# Reading a nanobody interface on a bacterial plasmid stabilization protein

The surface this nanobody covers runs from a helical patch, across a loop, to a strand with backbone groups available for hydrogen bonding. It mixes nonpolar side chains with polar and charged ones, and belongs to a bacterial plasmid stabilization system protein.

Target sequence: MLPVIYTPIAEKYFKKLKDKALKKVFKEAVLNIRKNPAIGQVKTGDLSGLYSLDIYHNHTNYELAYRISKLENGDMVVIIMAGTRENFYKELKRYLFR

Starting nanobody: EVQLVESGGGLVKPGGSLRLSCAASGFTFSDYYMAWFRQAPGKEREFVSAIAPDGRTNYARSVKGRFTISRDNAKNSLYLQMNSLRAEDTAVYYCAAATYSVRQGYSEAYKYWGQGTLVTVSS

This is the structural model for those sequences.
Amino acid sequence: MLPVIYTPIAEKYFKKLKDKALKKVFKEAVLNIRKNPAIGQVKTGDLSGLYSLDIYHNHTNYELAYRISKLENGDMVVIIMAGTRENFYKELKRYLFR
Amino acid sequence: EVQLVESGGGLVKPGGSLRLSCAASGFTFSDYYMAWFRQAPGKEREFVSAIAPDGRTNYARSVKGRFTISRDNAKNSLYLQMNSLRAEDTAVYYCAAATYSVRQGYSEAYKYWGQGTLVTVSS
């Protein structure tokens, strides 16, 4: 199981998340990414090198974006951003390319 | 207790049709990403088709144009309409469920599985 780190914006999102059921879904998703990071959708274009998972919860679409950092002694999962789908990828690009 | 129960398998001649069903219980079906996998004797389990909660679908190349996946959230049911069946479609077909989108072919990411239904395509 790969090690994981969270960006400050991802960490802040999860700390403020009050929906316990949704938090559990995200925790399960992160655990499975750590077991095999290839399970996510491969992003292309400006977001090449990133992966995402879509989550549908109580009629709302959510996104989880991550990447794999390759280190000399193994790979690491970096959780970049999570949130509702509305404007998610615009905000992700702004975060990454500012 | 979560259950996925497949039905509709059987013996059919090449060129024939079958409709598989998967009855789901024990979870909020409308929130789940659903899929069909199949496993032929002596082969690894392979992806057939998937459908998202919002109805978006994808298919393995070998079945695209012949199989149609659908879901009925009111009945907690997943379906696979299989047309123009070939001998190579002979397999045990499995229903699977996950709480997030799964990249095609990554069966390990599915949380719940049915026991399977046998489809035999033979003269």

The structures and the effect of each substitution are inferred by computation, not measured. Residues are numbered sequentially along each chain, without an antibody numbering scheme.

At the start, the binder's CDR3 loop reaches from target Val25 and Glu28 across Ile39 to Asp54, while CDR1 and CDR2 meet the stretch from target Asp54 to Asn58. Each step modifies the running best and is compared with it.

## 1. What do S101H and R103T do in CDR3?

Prediction: The pair is expected to give a much weaker binder.

Binder Ser101 hydrogen bonds to the backbone of target Asp54, and binder Arg103 to the backbones of target Ala38 and Ile39. The variant cannot be placed reliably on the target, and neither substitution can be blamed individually. The start remains the running best.

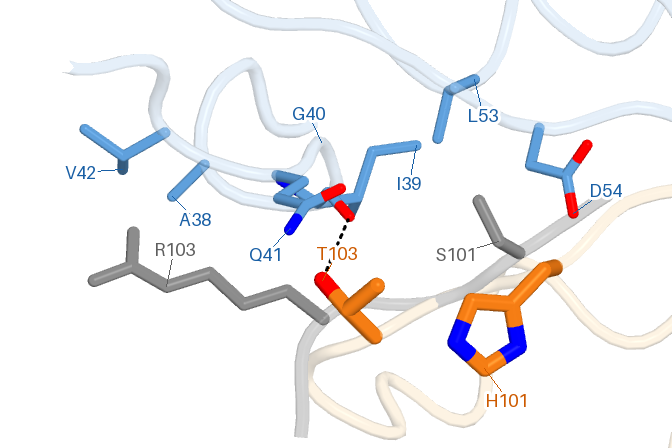
S101H and R103T near target Ala38, Ile39 and Asp54, with old side chains gray, new ones orange and target residues blue. Dashes in these pictures mark polar contacts in a single prediction; the discussion ignores those that don't recur across predictions.

## 2. How does S101N fare?

Prediction: The calculation strongly favors it.

Binder Asn101 keeps serine's bonds to the backbone of target Asp54 and adds one to that residue's side chain. It also rests against target Gln41 and bonds to it through its own backbone. These gains seem to outweigh losses nearby, including binder Tyr33's hydrogen bond to target Asp54. S101N is carried forward.

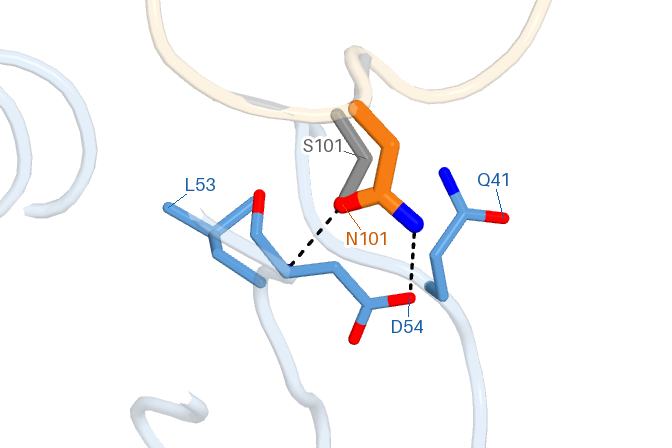
S101N beside target Gln41, Leu53 and Asp54.

## 3. What happens with N101L and R103G?

Prediction: A much weaker binder is expected.

No dependable bound arrangement emerges. Leucine cannot make asparagine's side-chain hydrogen bonds at target Asp54, and glycine removes the arginine side chain lying along target Ile39 and Gly40. Either loss could be responsible.

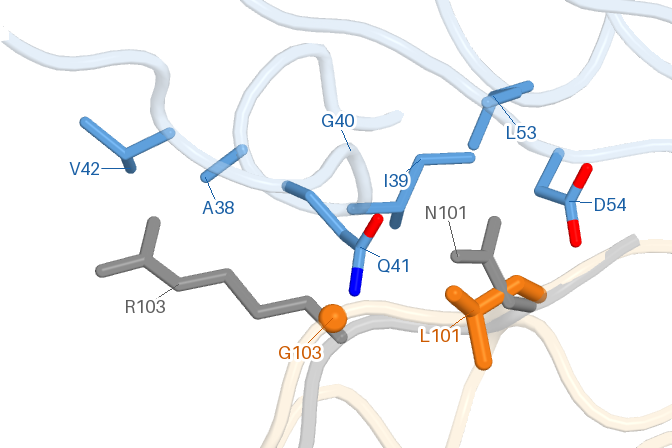
N101L and R103G near target Ile39, Gly40, Gln41 and Asp54.

## 4. What does Y100D change?

Prediction: It is strongly disfavored by the calculation.

Binder Tyr100, in CDR3, sits against target Ala29, Ile39 and Leu53 and hydrogen bonds to target Asn32. The variant's placement is uncertain, but a short, charged aspartate probably suits this largely nonpolar patch poorly.

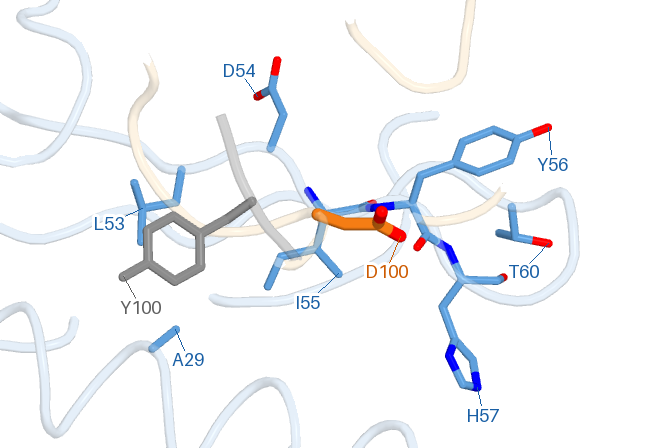
Y100D laid onto the earlier design's pose, near target Ala29, Leu53 and Ile55.

## 5. How do P53R and N101L combine?

Prediction: Together they are expected to bind much more weakly.

Binder Pro53, in CDR2, normally touches target Tyr56, and arginine puts a long, charged chain in place of its compact ring. Leucine again removes the amide beside target Asp54. Without a reliable complex, the contacts cannot tell the two effects apart.

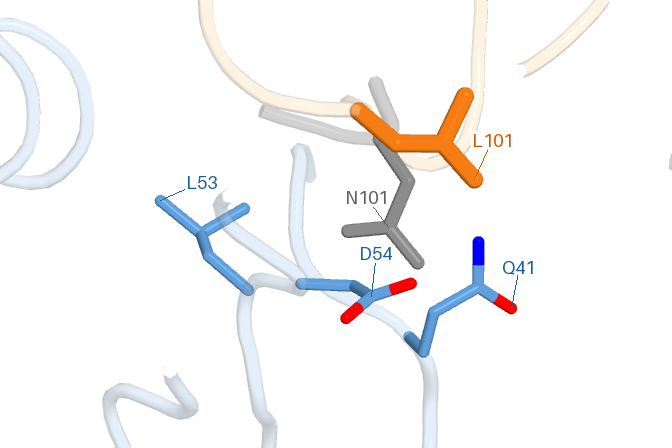
N101L beside target Gln41, Leu53 and Asp54.

## 6. What is the effect of E108S?

Prediction: This variant is expected to be a stronger binder.

Binder Glu108, in CDR3, hydrogen bonds to target Asn36, whereas serine makes no consistent contact. The contacts do not explain the gain, though they suggest that this bond is dispensable. E108S joins S101N in the running best.

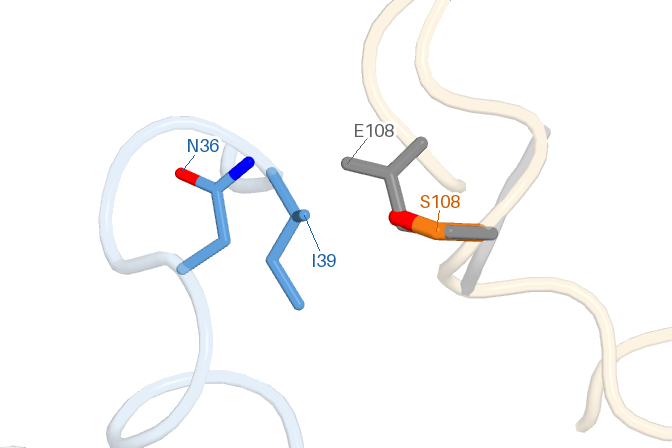
E108S near target Asn36 and Ile39.

## 7. What does D31W do in CDR1?

Prediction: The calculation disfavors it.

Binder Asp31 touches target His57 and hydrogen bonds to the backbone of target Asn58. Tryptophan spreads across target Tyr56, His57 and Asn58 but loses that bond. Covering more surface apparently does not repay the lost polar contact.

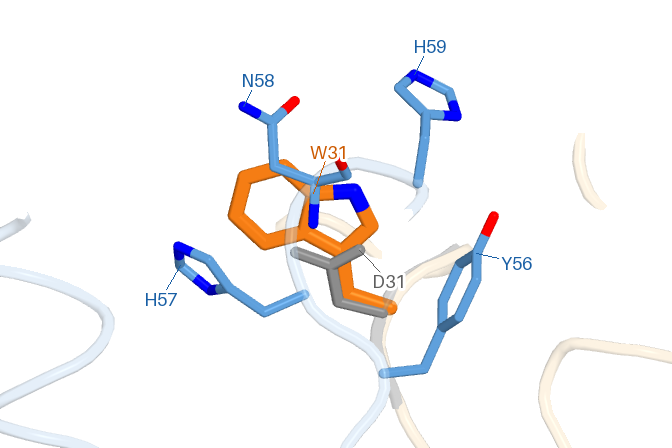
D31W beside target Tyr56, His57 and Asn58.

## 8. How does N101S compare?

Prediction: Returning to serine is expected to give a much weaker binder.

The bonds to the backbone of target Asp54 survive, but the bond to its side chain and the contacts with target Gln41 disappear. Binder Asp31 also loses touch with target His57. Gains at binder Tyr33 and Tyr100 evidently fail to compensate, mirroring step 2.

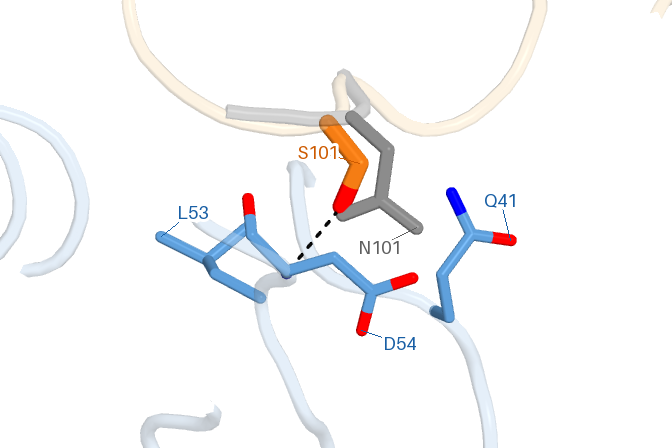
N101S beside target Gln41, Leu53 and Asp54.

## 9. What about N101V?

Prediction: Valine is strongly disfavored by the calculation.

Where asparagine engages target Gln41 and Asp54, this single substitution leaves no trustworthy complex. Valine's side chain cannot hydrogen bond, and its branch close to the backbone may also crowd the site.

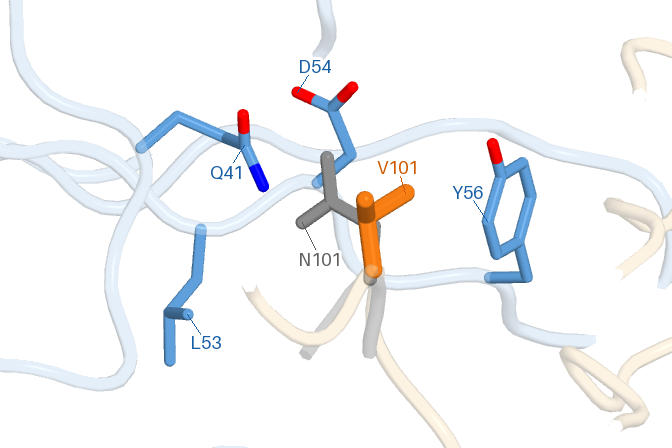
N101V near target Gln41, Asp54 and Tyr56.

## 10. What follows from Y100T and R103T?

Prediction: The result is expected to be a much weaker binder.

Binder Tyr100 and Arg103 both lie against target Ile39, and here the arginine also reaches target Gly40 and Val42. Two short threonines probably cover too little of this surface, though the variant's position is unresolved and neither substitution is isolated.

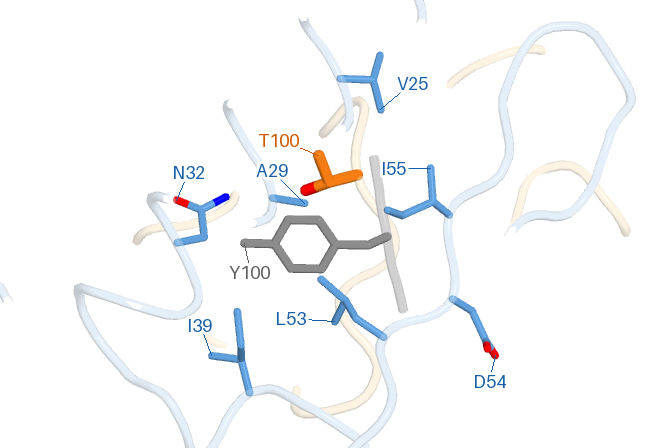
Y100T near target Ala29, Asn32, Ile39 and Leu53.

## 11. What does R56K do in CDR2?

Prediction: A weaker binder is expected.

Binder Arg56 lies close to another positive residue, target Arg85. Lysine keeps the charge but has no persistent target contact. Parting like charges would ordinarily help, so the contacts leave this outcome unexplained.

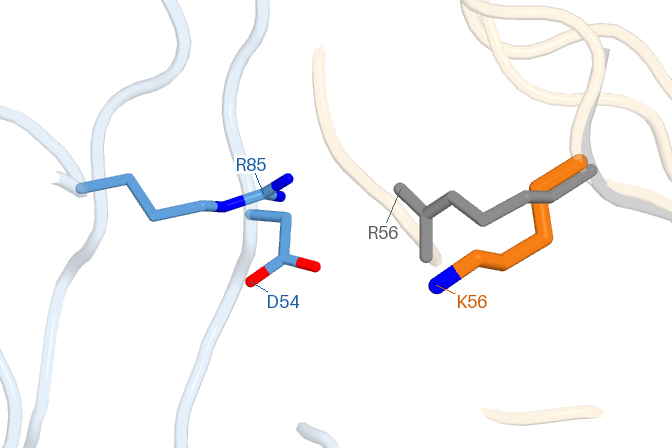
R56K near target Asp54 and Arg85.

## 12. How does N101Q fare?

Prediction: The calculation disfavors it by a wide margin.

Glutamine carries the same amide one carbon farther out. Of asparagine's contacts with target Gln41 and Asp54, only the backbone-to-backbone bond with Asp54 remains, although binder Tyr100 gains some packing. The site seems to select for reach as well as chemistry.

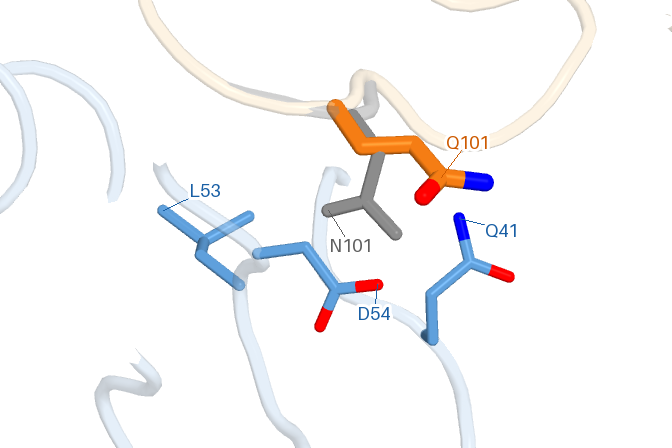
N101Q beside target Gln41, Leu53 and Asp54.

## 13. What happens with R103N?

Prediction: It is expected to make a far weaker binder.

Binder Asn103 keeps the hydrogen bonds to target Ala38 and Ile39 and adds one to the backbone of Gly40. It still rests on Ile39 but loses the packing against Gly40 and Val42. Arginine's length, or perhaps its charge, appears to be worth more than the extra bond.

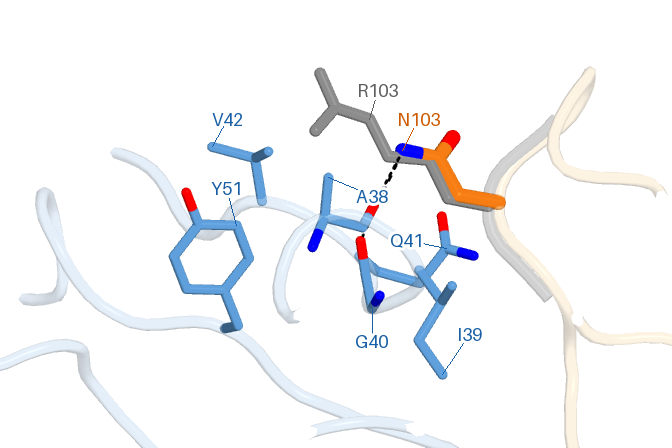
R103N near target Ala38, Ile39, Gly40 and Val42.

## 14. How do D31N and D54Y combine?

Prediction: The pair is favored by the calculation.

Binder Asn31 keeps aspartate's contacts and adds a hydrogen bond to the side chain of target Asn58, plausibly because an amide can donate as well as accept. In CDR2, the binder's own Asp54 has no lasting contact, while its replacement tyrosine leans on target Tyr56. Either substitution could supply the gain, and both are carried forward.

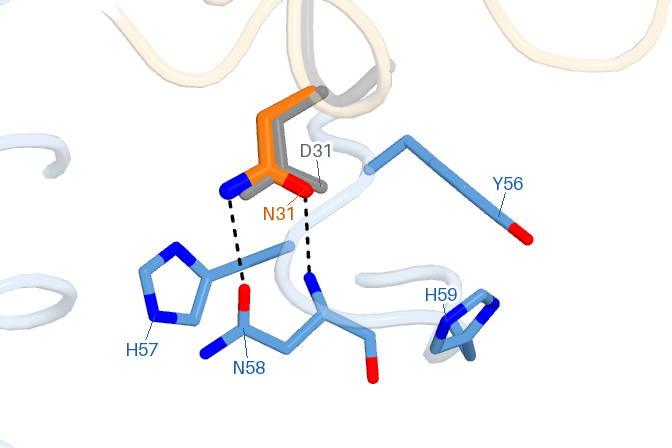
D31N beside target Tyr56, His57 and Asn58.

## 15. What do N31D and T99N change?

Prediction: This variant is expected to be a weaker binder.

Aspartate at binder position 31 gives up the bond to the side chain of target Asn58. In CDR3, Asn99 touches target Val25 as threonine does, while binder Tyr33 loses contact with target Ile55. The result fits a useful role for Asn31, but T99N could also account for it.

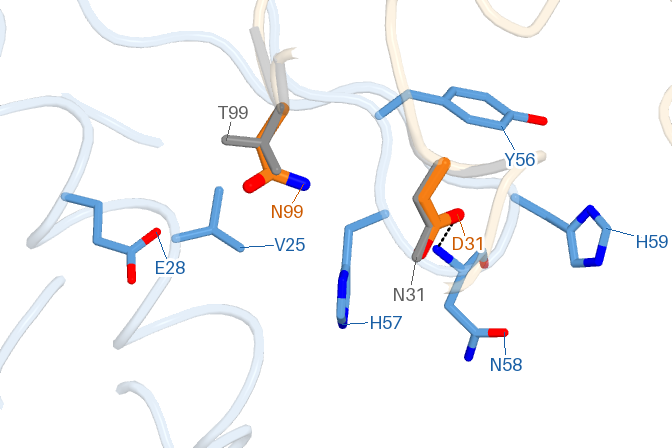
N31D and T99N with target Val25, Glu28, His57 and Asn58.

## 16. What is the effect of Y100N?

Prediction: The calculation strongly disfavors it.

Binder Asn100 touches only target Leu53, losing tyrosine's packing with Ala29 and Ile39 and its bond to Asn32. Since neutral asparagine and charged aspartate both fare poorly, the missing ring is a likelier common cause than charge.

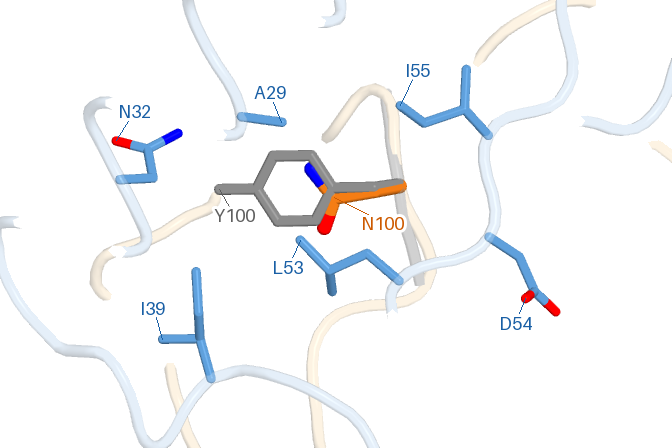
Y100N near target Ala29, Asn32, Ile39 and Leu53.

## What this target wants from a binder

The best design overall comes from step 14 and carries D31N, D54Y, S101N and E108S. It is expected to be a much stronger binder than the start, and its interface is predicted with confidence.

Final nanobody: EVQLVESGGGLVKPGGSLRLSCAASGFTFSNYYMAWFRQAPGKEREFVSAIAPYGRTNYARSVKGRFTISRDNAKNSLYLQMNSLRAEDTAVYYCAAATYNVRQGYSSAYKYWGQGTLVTVSS

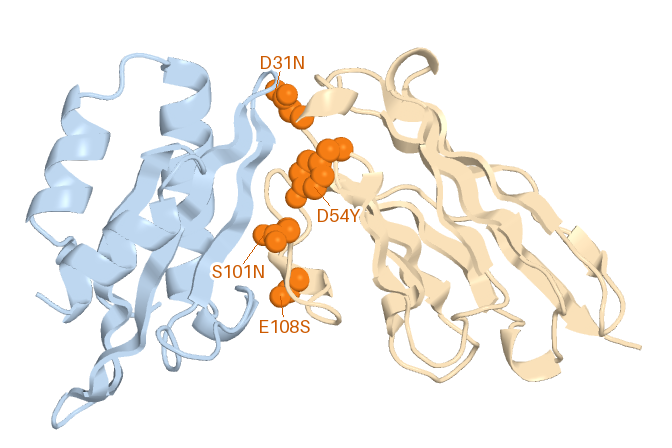
The whole final complex, with the target pale blue, the binder pale orange and side chains that differ from the start as orange spheres.

The predictions favor an interface carried by three CDR3 residues. Tyr100 lays a large ring against target Ala29, Ile39 and Leu53. Asn101 offers a short amide where target Gln41 and Asp54 meet. Arg103 runs a long, positive side chain along target Ile39 and Gly40.

Around this core, the calculation prefers binder Asn31 and Tyr54 as a pair, facing target Asn58 and Tyr56 respectively. It also prefers serine to glutamate at binder position 108, and arginine to lysine at 56.

In the binder, the predictions argue against small polar residues at 100, shortening the side chain at 103, and tryptophan at 31. At 101, smaller serine, longer glutamine and nonpolar valine all fall well behind asparagine.